Scientist: The target is the bacterial UPF0102 protein EVA82_05495: MPDQAAQGSHCETWIDATASKIISDQTSADEFAVTKQRQQTGAAGEQIACDFLQELGYRIVERNHRTRLGELDIIAEYKEFLIFCEVKTRKGCGGPHPSLSVTMKKIAKLRQLGELYLSLKHLKHMQPRFDVIAIQLVDGKPPNIDHFINAF

The starting design is a 91-residue minibinder: MSEEEREENYPALGGGRFFAELLSEAEGEEFDMAFSELLKALDYAVKKGDKVDAEKSLKLLEIAKEKHPEYADKIQILIDKLKLVVEKKSQ

Backbone model:
Amino acid sequence: MPDQAAQGSHCETWIDATASKIISDQTSADEFAVTKQRQQTGAAGEQIACDFLQELGYRIVERNHRTRLGELDIIAEYKEFLIFCEVKTRKGCGGPHPSLSVTMKKIAKLRQLGELYLSLKHLKHMQPRFDVIAIQLVDGKPPNIDHFINAF
Amino acid sequence: MSEEEREENYPALGGGRFFAELLSEAEGEEFDMAFSELLKALDYAVKKGDKVDAEKSLKLLEIAKEKHPEYADKIQILIDKLKLVVEKKSQ
């Protein structure tokens, strides 16, 4: 999968959750369209990731598990593993690899949320695994999926 | 389920490539943290002879070294450890 070295510089700054939050409070046609497009891109990415995992034989247990401490994007089951999968999606832009938006603070939080999930759901018999699925969407092309099994 | 599949899913076996991707663009504190995680993953991979992530990670680390000369010495430490993993694979 590693032709990412050829990835260009054509990505503008990540328009992430912070920018989306600001835009949602300030309504204009252009700002609203950008926010809606980012939400649709994220939702499309999560669905692509679920389909990808199911094709590999994973069973999707839960999506968008939200708690006071944060949220888990996809929780899947495969063999003895309970997999907490973080999905990062970028539309059209080469820029930095989508996995780069997973910070070290986010990693620590995801580990904490996964352990709490295992305890709360009485799933201590399962081995936790943390995956990252990085998806790049380019109009007219199939999604470019990079699956980091046991990323952290 | 085989023992090899179980070992492939352990943190050290998969984490090398992920953190190599992070290192290519990381700076400051993020670099130091990602470096520490990757070093741990590579130490485990050297012991286990993890073939797939080591080869892909080596390519990424060489690119990262070229892009970020200010981290070249640290990245070279990681490259040297990865080469041990690759050498074990070819034996």
């Amino acid at each position: 999968m590693p032709d990412q070295a050829a990835q260009g510089s054509h990505c503008e700054t990540w328009i992430d959750a912070t920018a989306s939050k600001i835009i949602s409070d300030q309504t204009s046609a252009d700002e609203f369209a950008v926010t809606k497009q980012r939400q649709q891109t994220g939702a499309a990415g999560e669905q692509i990731a679920c389909d990808f995992l199911q094709e590999l034989g994973y069973r999707i247990v839960e999506r968008n598990h939200r708690t006071r401490l944060g949220e888990l994007d996809i929780i899947a089951e495969y063999k003895e593993f309970l997999i907490f999968c973080e999905v990062k999606t970028r539309k059209g832009c080469g820029g930095p690899h989508p996995s780069l938006s997973v910070t070290m603070k986010k990693i620590a939080k995801l580990r904490q949320l996964g352990e709490l999930y295992l305890s709360l759901k009485h799933l201590k018999h399962m081995q936790p695994r943390f995956d990252v699925i990085a998806i790049q969407l380019v109009d007219g092309k199939p999604p470019n999926i990079d699956h980091f099994i046991n990323a952290f | 389920m085989s023992e090899e599949e179980r070992e492939e899913n352990y943190p050290a076996l998969g984490g090398g490539r992920f953190f190599a991707e992070l290192l290519s663009e990381a700076e400051g504190e993020e670099f130091d943290m990602a470096f520490s995680e990757l070093l741990k993953a590579l130490d485990y991979a050297v012991k286990k002879g993890d073939k797939v992530d080591a080869e892909k990670s080596l390519k990424l680390l060489e690119i990262a070294k070229e892009k970020h000369p200010e981290y070249a010495d640290k990245i070279q430490i990681l490259i040297d450890k990865l080469k041990l993993v690759v050498e074990k694979k070819s034996q």

How does it sit?

Colleague: The structures and binding effects here are computed, not measured. The binder's first helix lays F18 and F19 on a hydrophobic target patch that includes V102, I107 and F152, while R17 forms a salt bridge with target D146. From the second helix, E30 and M33 meet target M104, and E37 pairs with target R111.

Scientist: The first mutant is P11F/G15K/L22I. Binder P11 and G15 graze target N150, and L22 rests on target L100. Does it bind more tightly?

Colleague: Yes, it is predicted to, and it becomes the working design. K15 lies against target N150, A151 and F152, while F11 and I22 make only light contact. Replacing proline and glycine may also steady the helix, but no mutation can be credited alone.

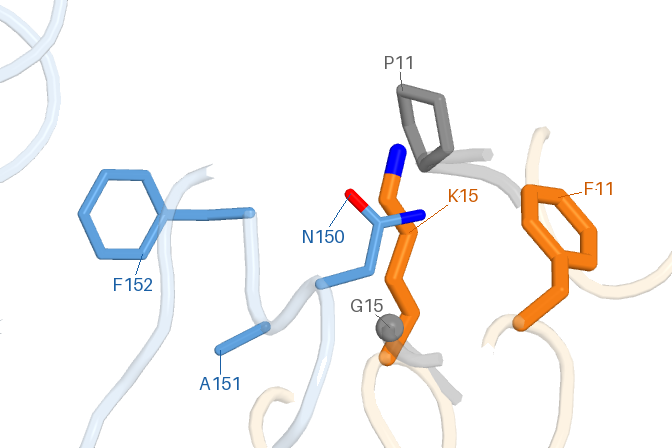
G15K and P11F near target N150, A151 and F152, with old side chains gray, new ones orange and target residues blue. Throughout, dashed lines are the polar contacts of just the one model drawn; some don't hold up in repeat predictions, and the text doesn't count them.

Scientist: Would E21L/V85I change binding? E21 touches target H97, and V85 has no steady contact.

Colleague: Yes, predicted binding is stronger, so both are kept. The pose shifts and L21 adds target L100, a plausible partner for a nonpolar side chain. I85 stays off the target.

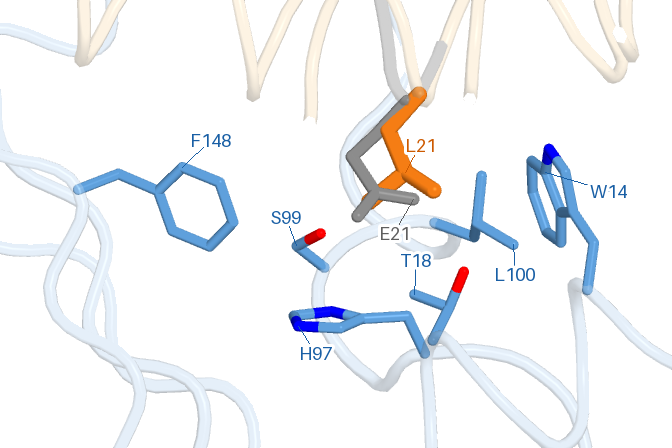
E21L near target H97, L100 and F148, with the old binder laid onto the new pose.

Scientist: Does L21W/K56V/I63E improve the fit? L21 rests on target H97 and L100, I63 brushes target W14, and K56 has no steady partner.

Colleague: No, modelled binding worsens, so the working design stands. W21 meets target A134 and F148 instead, and neither V56 nor E63 makes steady contact. The bulky ring may drive the accompanying shift, which costs R17 its salt bridge and F18 some packing.

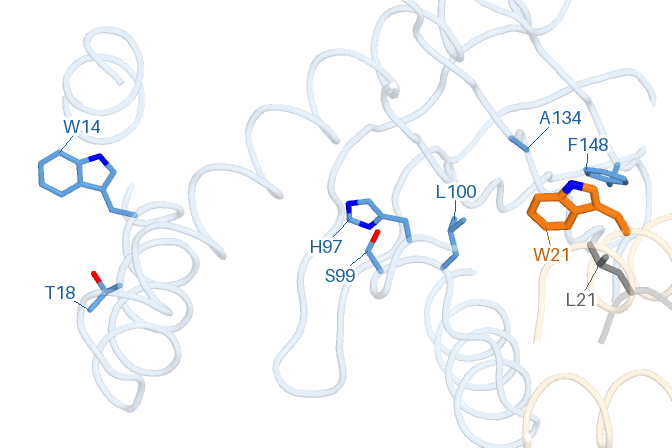
L21W near target H97, L100, A134 and F148.

Scientist: Does R17W/E37V/E66Q bind more tightly? R17 engages target D146, F148 and the H147 backbone, E37 pairs with target R111, and E66 has no steady contact.

Colleague: No, it is predicted to be far weaker and is dropped. No reliable pose emerges, perhaps because neither tryptophan nor valine can supply the lost charge pairing.

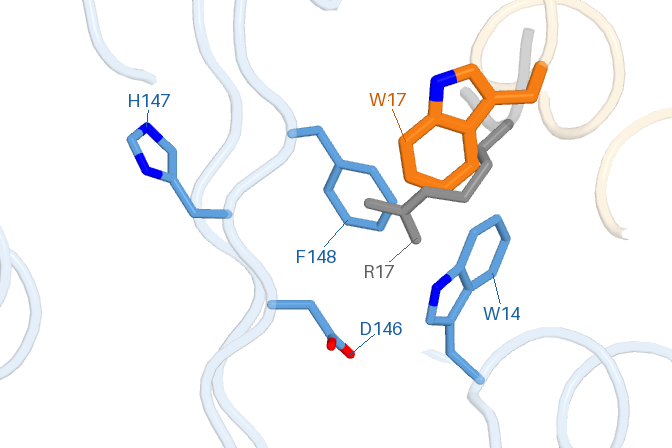
R17W near target D146, H147 and F148.

Scientist: Would R17S/E37V, replacing the same salt-bridging residues, bind any differently from the working design?

Colleague: Yes, far more weakly in the prediction, again with an uncertain pose, and it is discarded. Tryptophan's bulk alone therefore seems an unlikely explanation. Both mutants carry E37V, so the roles of R17 and E37 remain entangled.

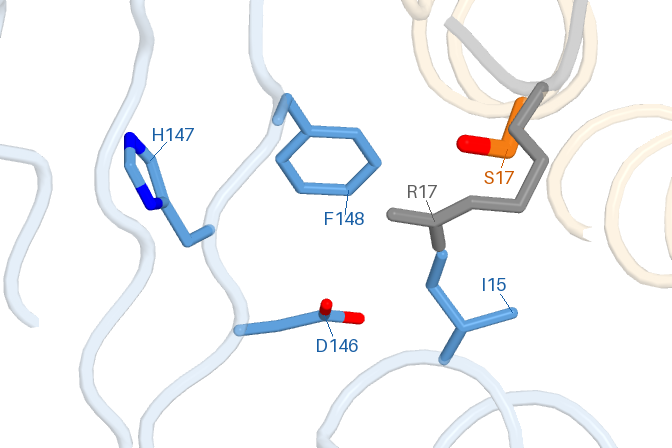
R17S near target D146, H147 and F148.

Scientist: Does F19Q/A34F improve complementarity? F19 lies on target M104, I107 and F152, and A34 on M104.

Colleague: No, computed binding is far worse, with no dependable pose, so we leave it. Polar glutamine may suit that greasy patch poorly, or F34 may crowd it.

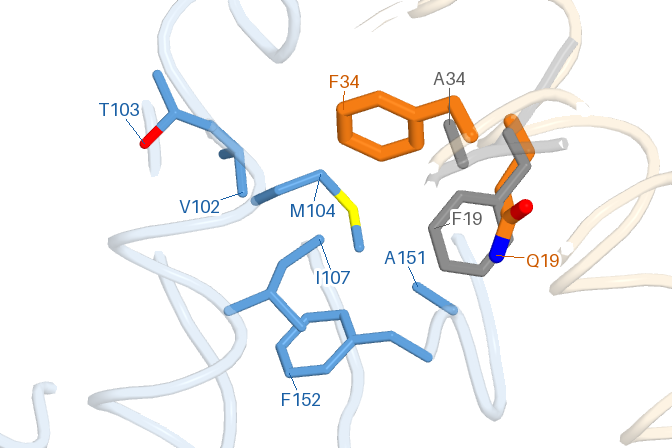
F19Q and A34F near target M104, I107 and F152.

Scientist: Does K59R/I63A tighten binding? K59 has no steady contact, and I63 only skims target W14.

Colleague: Yes, in the prediction, and both carry forward. Neither new residue holds the target, and the shifted pose loses binder Y10's backbone hydrogen bond to target N150. The contacts don't explain the gain.

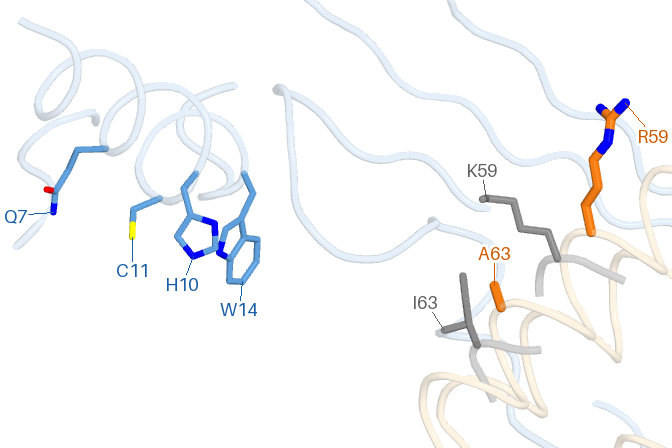
I63A and K59R, with target H10, C11 and W14.

Scientist: Would G16I/S24T/A34F make a difference? Only A34 has a steady contact, with target M104.

Colleague: Yes, it is expected to bind more strongly and becomes the working design. F34 covers target T103, M104 and I107, T24 grazes target L100, and I16 has no steady partner. As the pose moves, F11 gains packing while F18 and F19 lose some. F34 can evidently be accommodated, which suggests F19Q was the earlier problem.

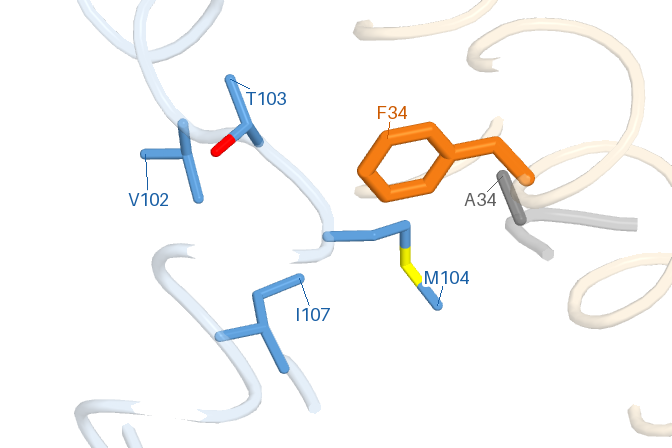
A34F near target T103, M104 and I107.

Scientist: Does K40E/D50I improve the interface? Neither old residue steadily touches the target.

Colleague: Yes, predicted binding improves, and both stay. The effect looks indirect, since neither new residue makes contact. In the shifted pose, binder E7 pairs with target K79, K15 is no longer close to like-charged target R111, and F18 and F19 gain packing, though F34 leaves target I107.

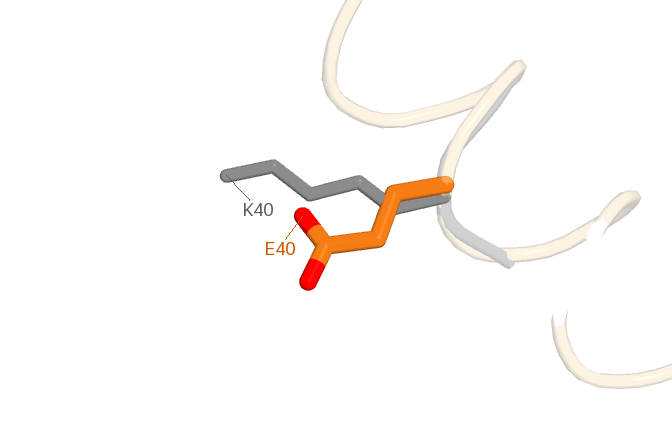
K40E, with the old binder laid onto the new pose and no target residue close enough to draw.

Scientist: Does A63S bind more tightly? A63 has no lasting contact.

Colleague: No, predicted binding is essentially unchanged, so A63 stays. Serine also remains clear of the target.

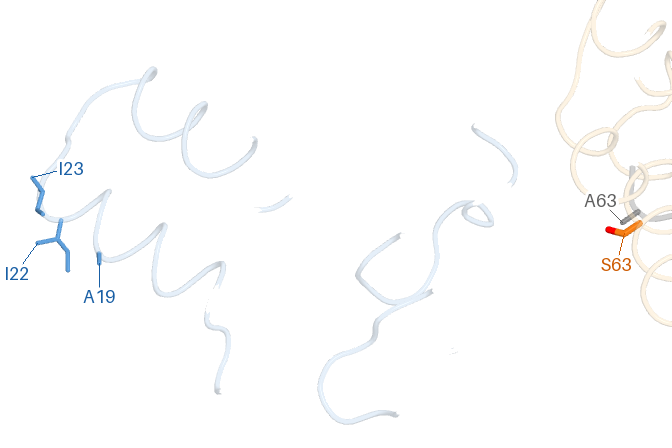
A63S, with target A19, I22 and I23.

Scientist: Would A64F, at another position without steady contact, alter binding?

Colleague: Yes, modelled binding is stronger, and we keep it. F64 doesn't engage the target, but the pose shifts: F18 reaches target L100, and E25 trades packing there for a hydrogen bond to target S99, while K15 and L21 lose some packing. The ring may act through the binder's own core.

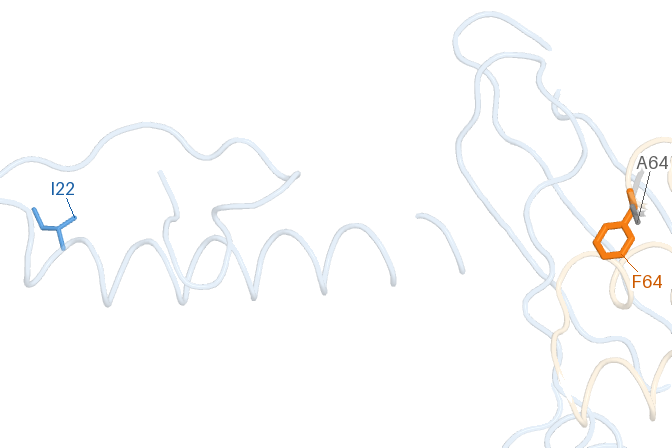
A64F, with target I22.

Scientist: Does R17V/F18H/E30R improve complementarity? R17 holds target D146, F18 fills the hydrophobic patch, and E30 touches target T103 and hydrogen-bonds to the M104 backbone.

Colleague: No, predicted binding is far worse, and it is set aside. The binder has no convincing placement. Each mutation removes chemistry that seems suited to its site, so blame can't be divided.

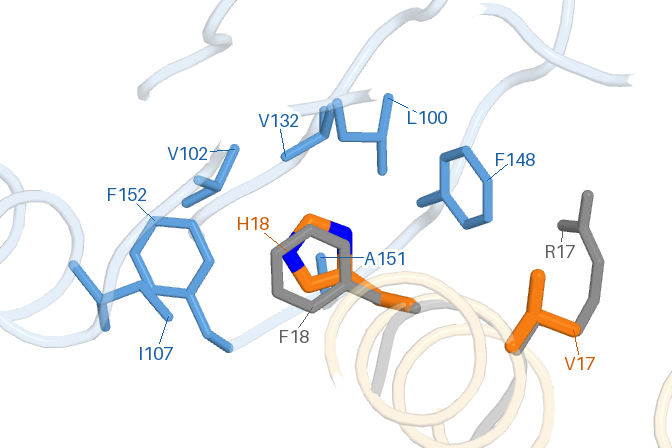
F18H and R17V near target V102, F148 and F152, with the mutant laid onto the earlier pose.

Scientist: Does E30A alone, at that contact with target T103 and M104, bind more tightly?

Colleague: No, it is predicted to be weaker, so E30 stays. Alanine loses touch with the target, and E25 loses its hydrogen bond to the target S101 backbone. Glutamate's reach and hydrogen-bond acceptor probably help secure this edge.

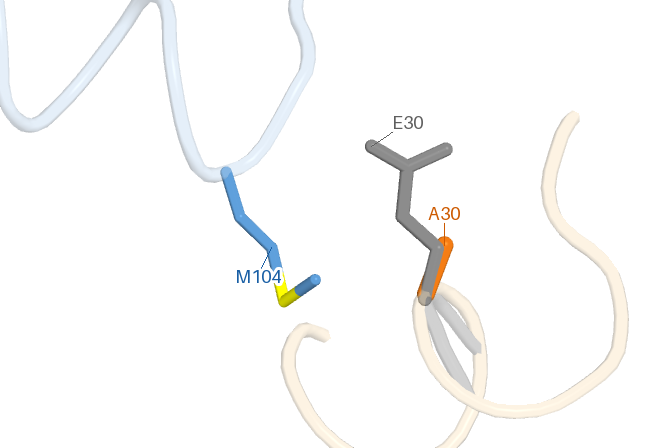
E30A near target M104, with the old binder laid onto the new pose.

Scientist: Would E25G/A54G/F64S change things? E25 hydrogen-bonds to target S99 and the L100 and S101 backbone; the others have no steady contact.

Colleague: Yes, computed binding weakens, and none is kept. G25 merely brushes target L100, and F18 loses target L100 and I107. The missing hydrogen bonds may matter, but so may removing the helpful F64.

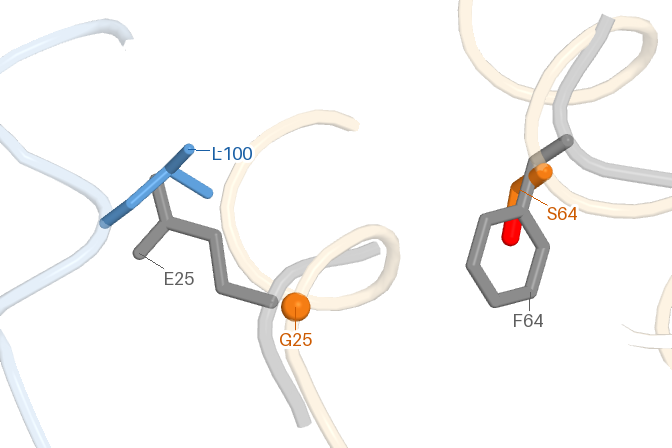
E25G and F64S, with target L100 and the old binder laid onto the new pose.

Scientist: Does G14E improve the fit? G14 lightly touches the target from F148 to A151.

Colleague: No, predicted binding is far worse, so glycine stays. E14 packs against target I149 and hydrogen-bonds to its backbone, yet F11, K15 and F18 all lose contacts. Glycine probably lets the helix lie close, so a new bond can cost more than it brings.

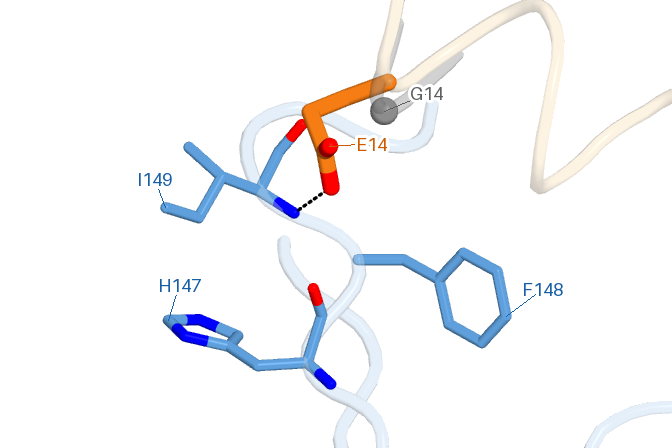
G14E near target H147, F148 and I149.

Scientist: Does E7M/F18W bind more tightly? E7 rests on target F81 beside like-charged E80, and F18 spans the hydrophobic patch.

Colleague: No, it is expected to be far weaker and is dropped. M7 has no steady contact, and W18 keeps part of the patch but loses target L100, I107 and F152. The larger ring may fit badly, though E7M could contribute.

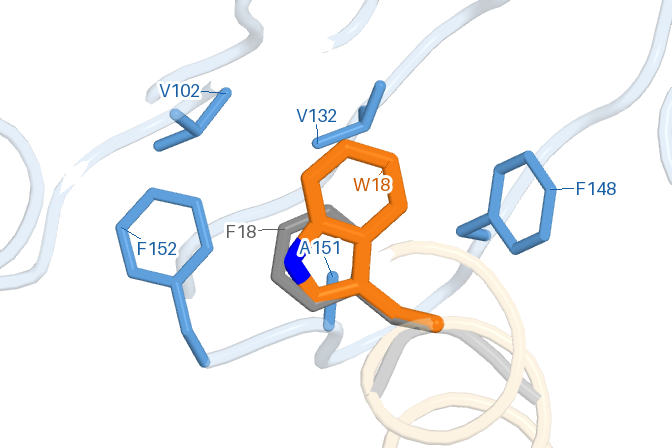
F18W near target V102, V132, F148, A151 and F152, with the old binder laid onto the new pose.

Scientist: Would E7R/K15A/E25Q bind differently? E7 touches target F81, K15 meets target A151, and E25 bonds to the target's S99 to S101 loop.

Colleague: Yes, far more weakly as modelled, so it isn't adopted. R7 grazes target Q127, A15 makes only light contact, and Q25 retains just the hydrogen bond to target L100's backbone. An amide may replace the carboxylate poorly, but all three mutations loosen contacts.

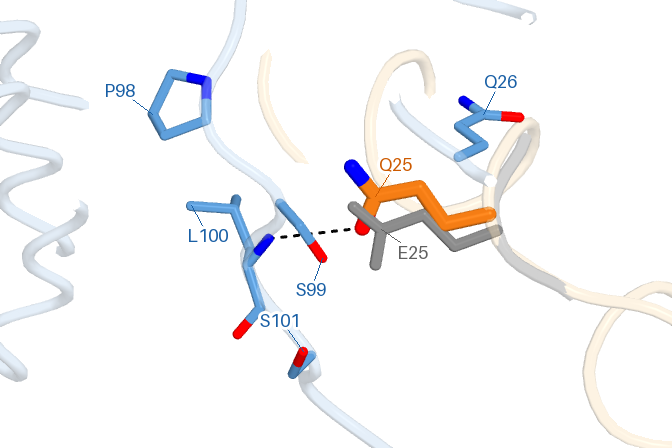
E25Q near target S99, L100 and S101, with the old binder laid onto the new pose.

Scientist: Which design is best overall?

Colleague: The working design reached with A64F, which is predicted to bind far better than the start, with a confidently modelled interface: MSEEEREENYFALGKIRFFALILTEAEGEEFDMFFSELLEALDYAVKKGIKVDAEKSLRLLEAFKEKHPEYADKIQILIDKLKLIVEKKSQ

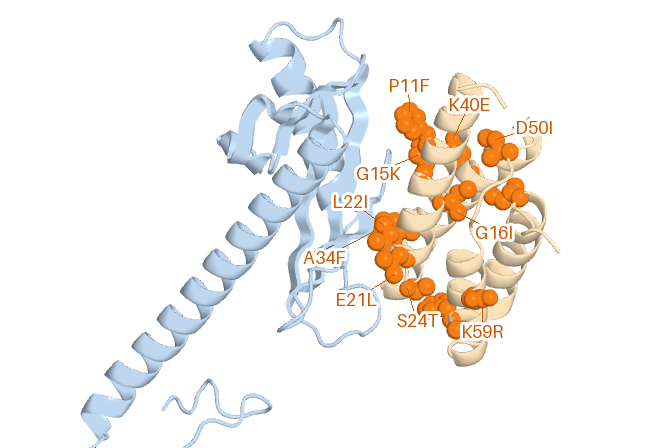
The whole final complex, with the target pale blue, the binder pale orange and side chains that differ from the start as orange spheres.

Scientist: So what does this target want from a binder?

Colleague: The predictions favor a close-lying helix with phenylalanines at binder positions 18 and 19 on the hydrophobic patch, aliphatic residues at 21 and 22 against target L100, and glycine at 14. F11, K15 and F34 extend the packing. Around it, they favor arginine at 17 for target D146 and glutamates at 25 and 30 for backbone hydrogen bonds. F64 appears to help indirectly.

They argue against glutamate at 14 and alanine at 30, each tested alone. Less certainly, since these came with other mutations, they disfavor tryptophan at 18 or 21, polar residues at 18 or 19, replacing E25, and losing R17 and E37 together.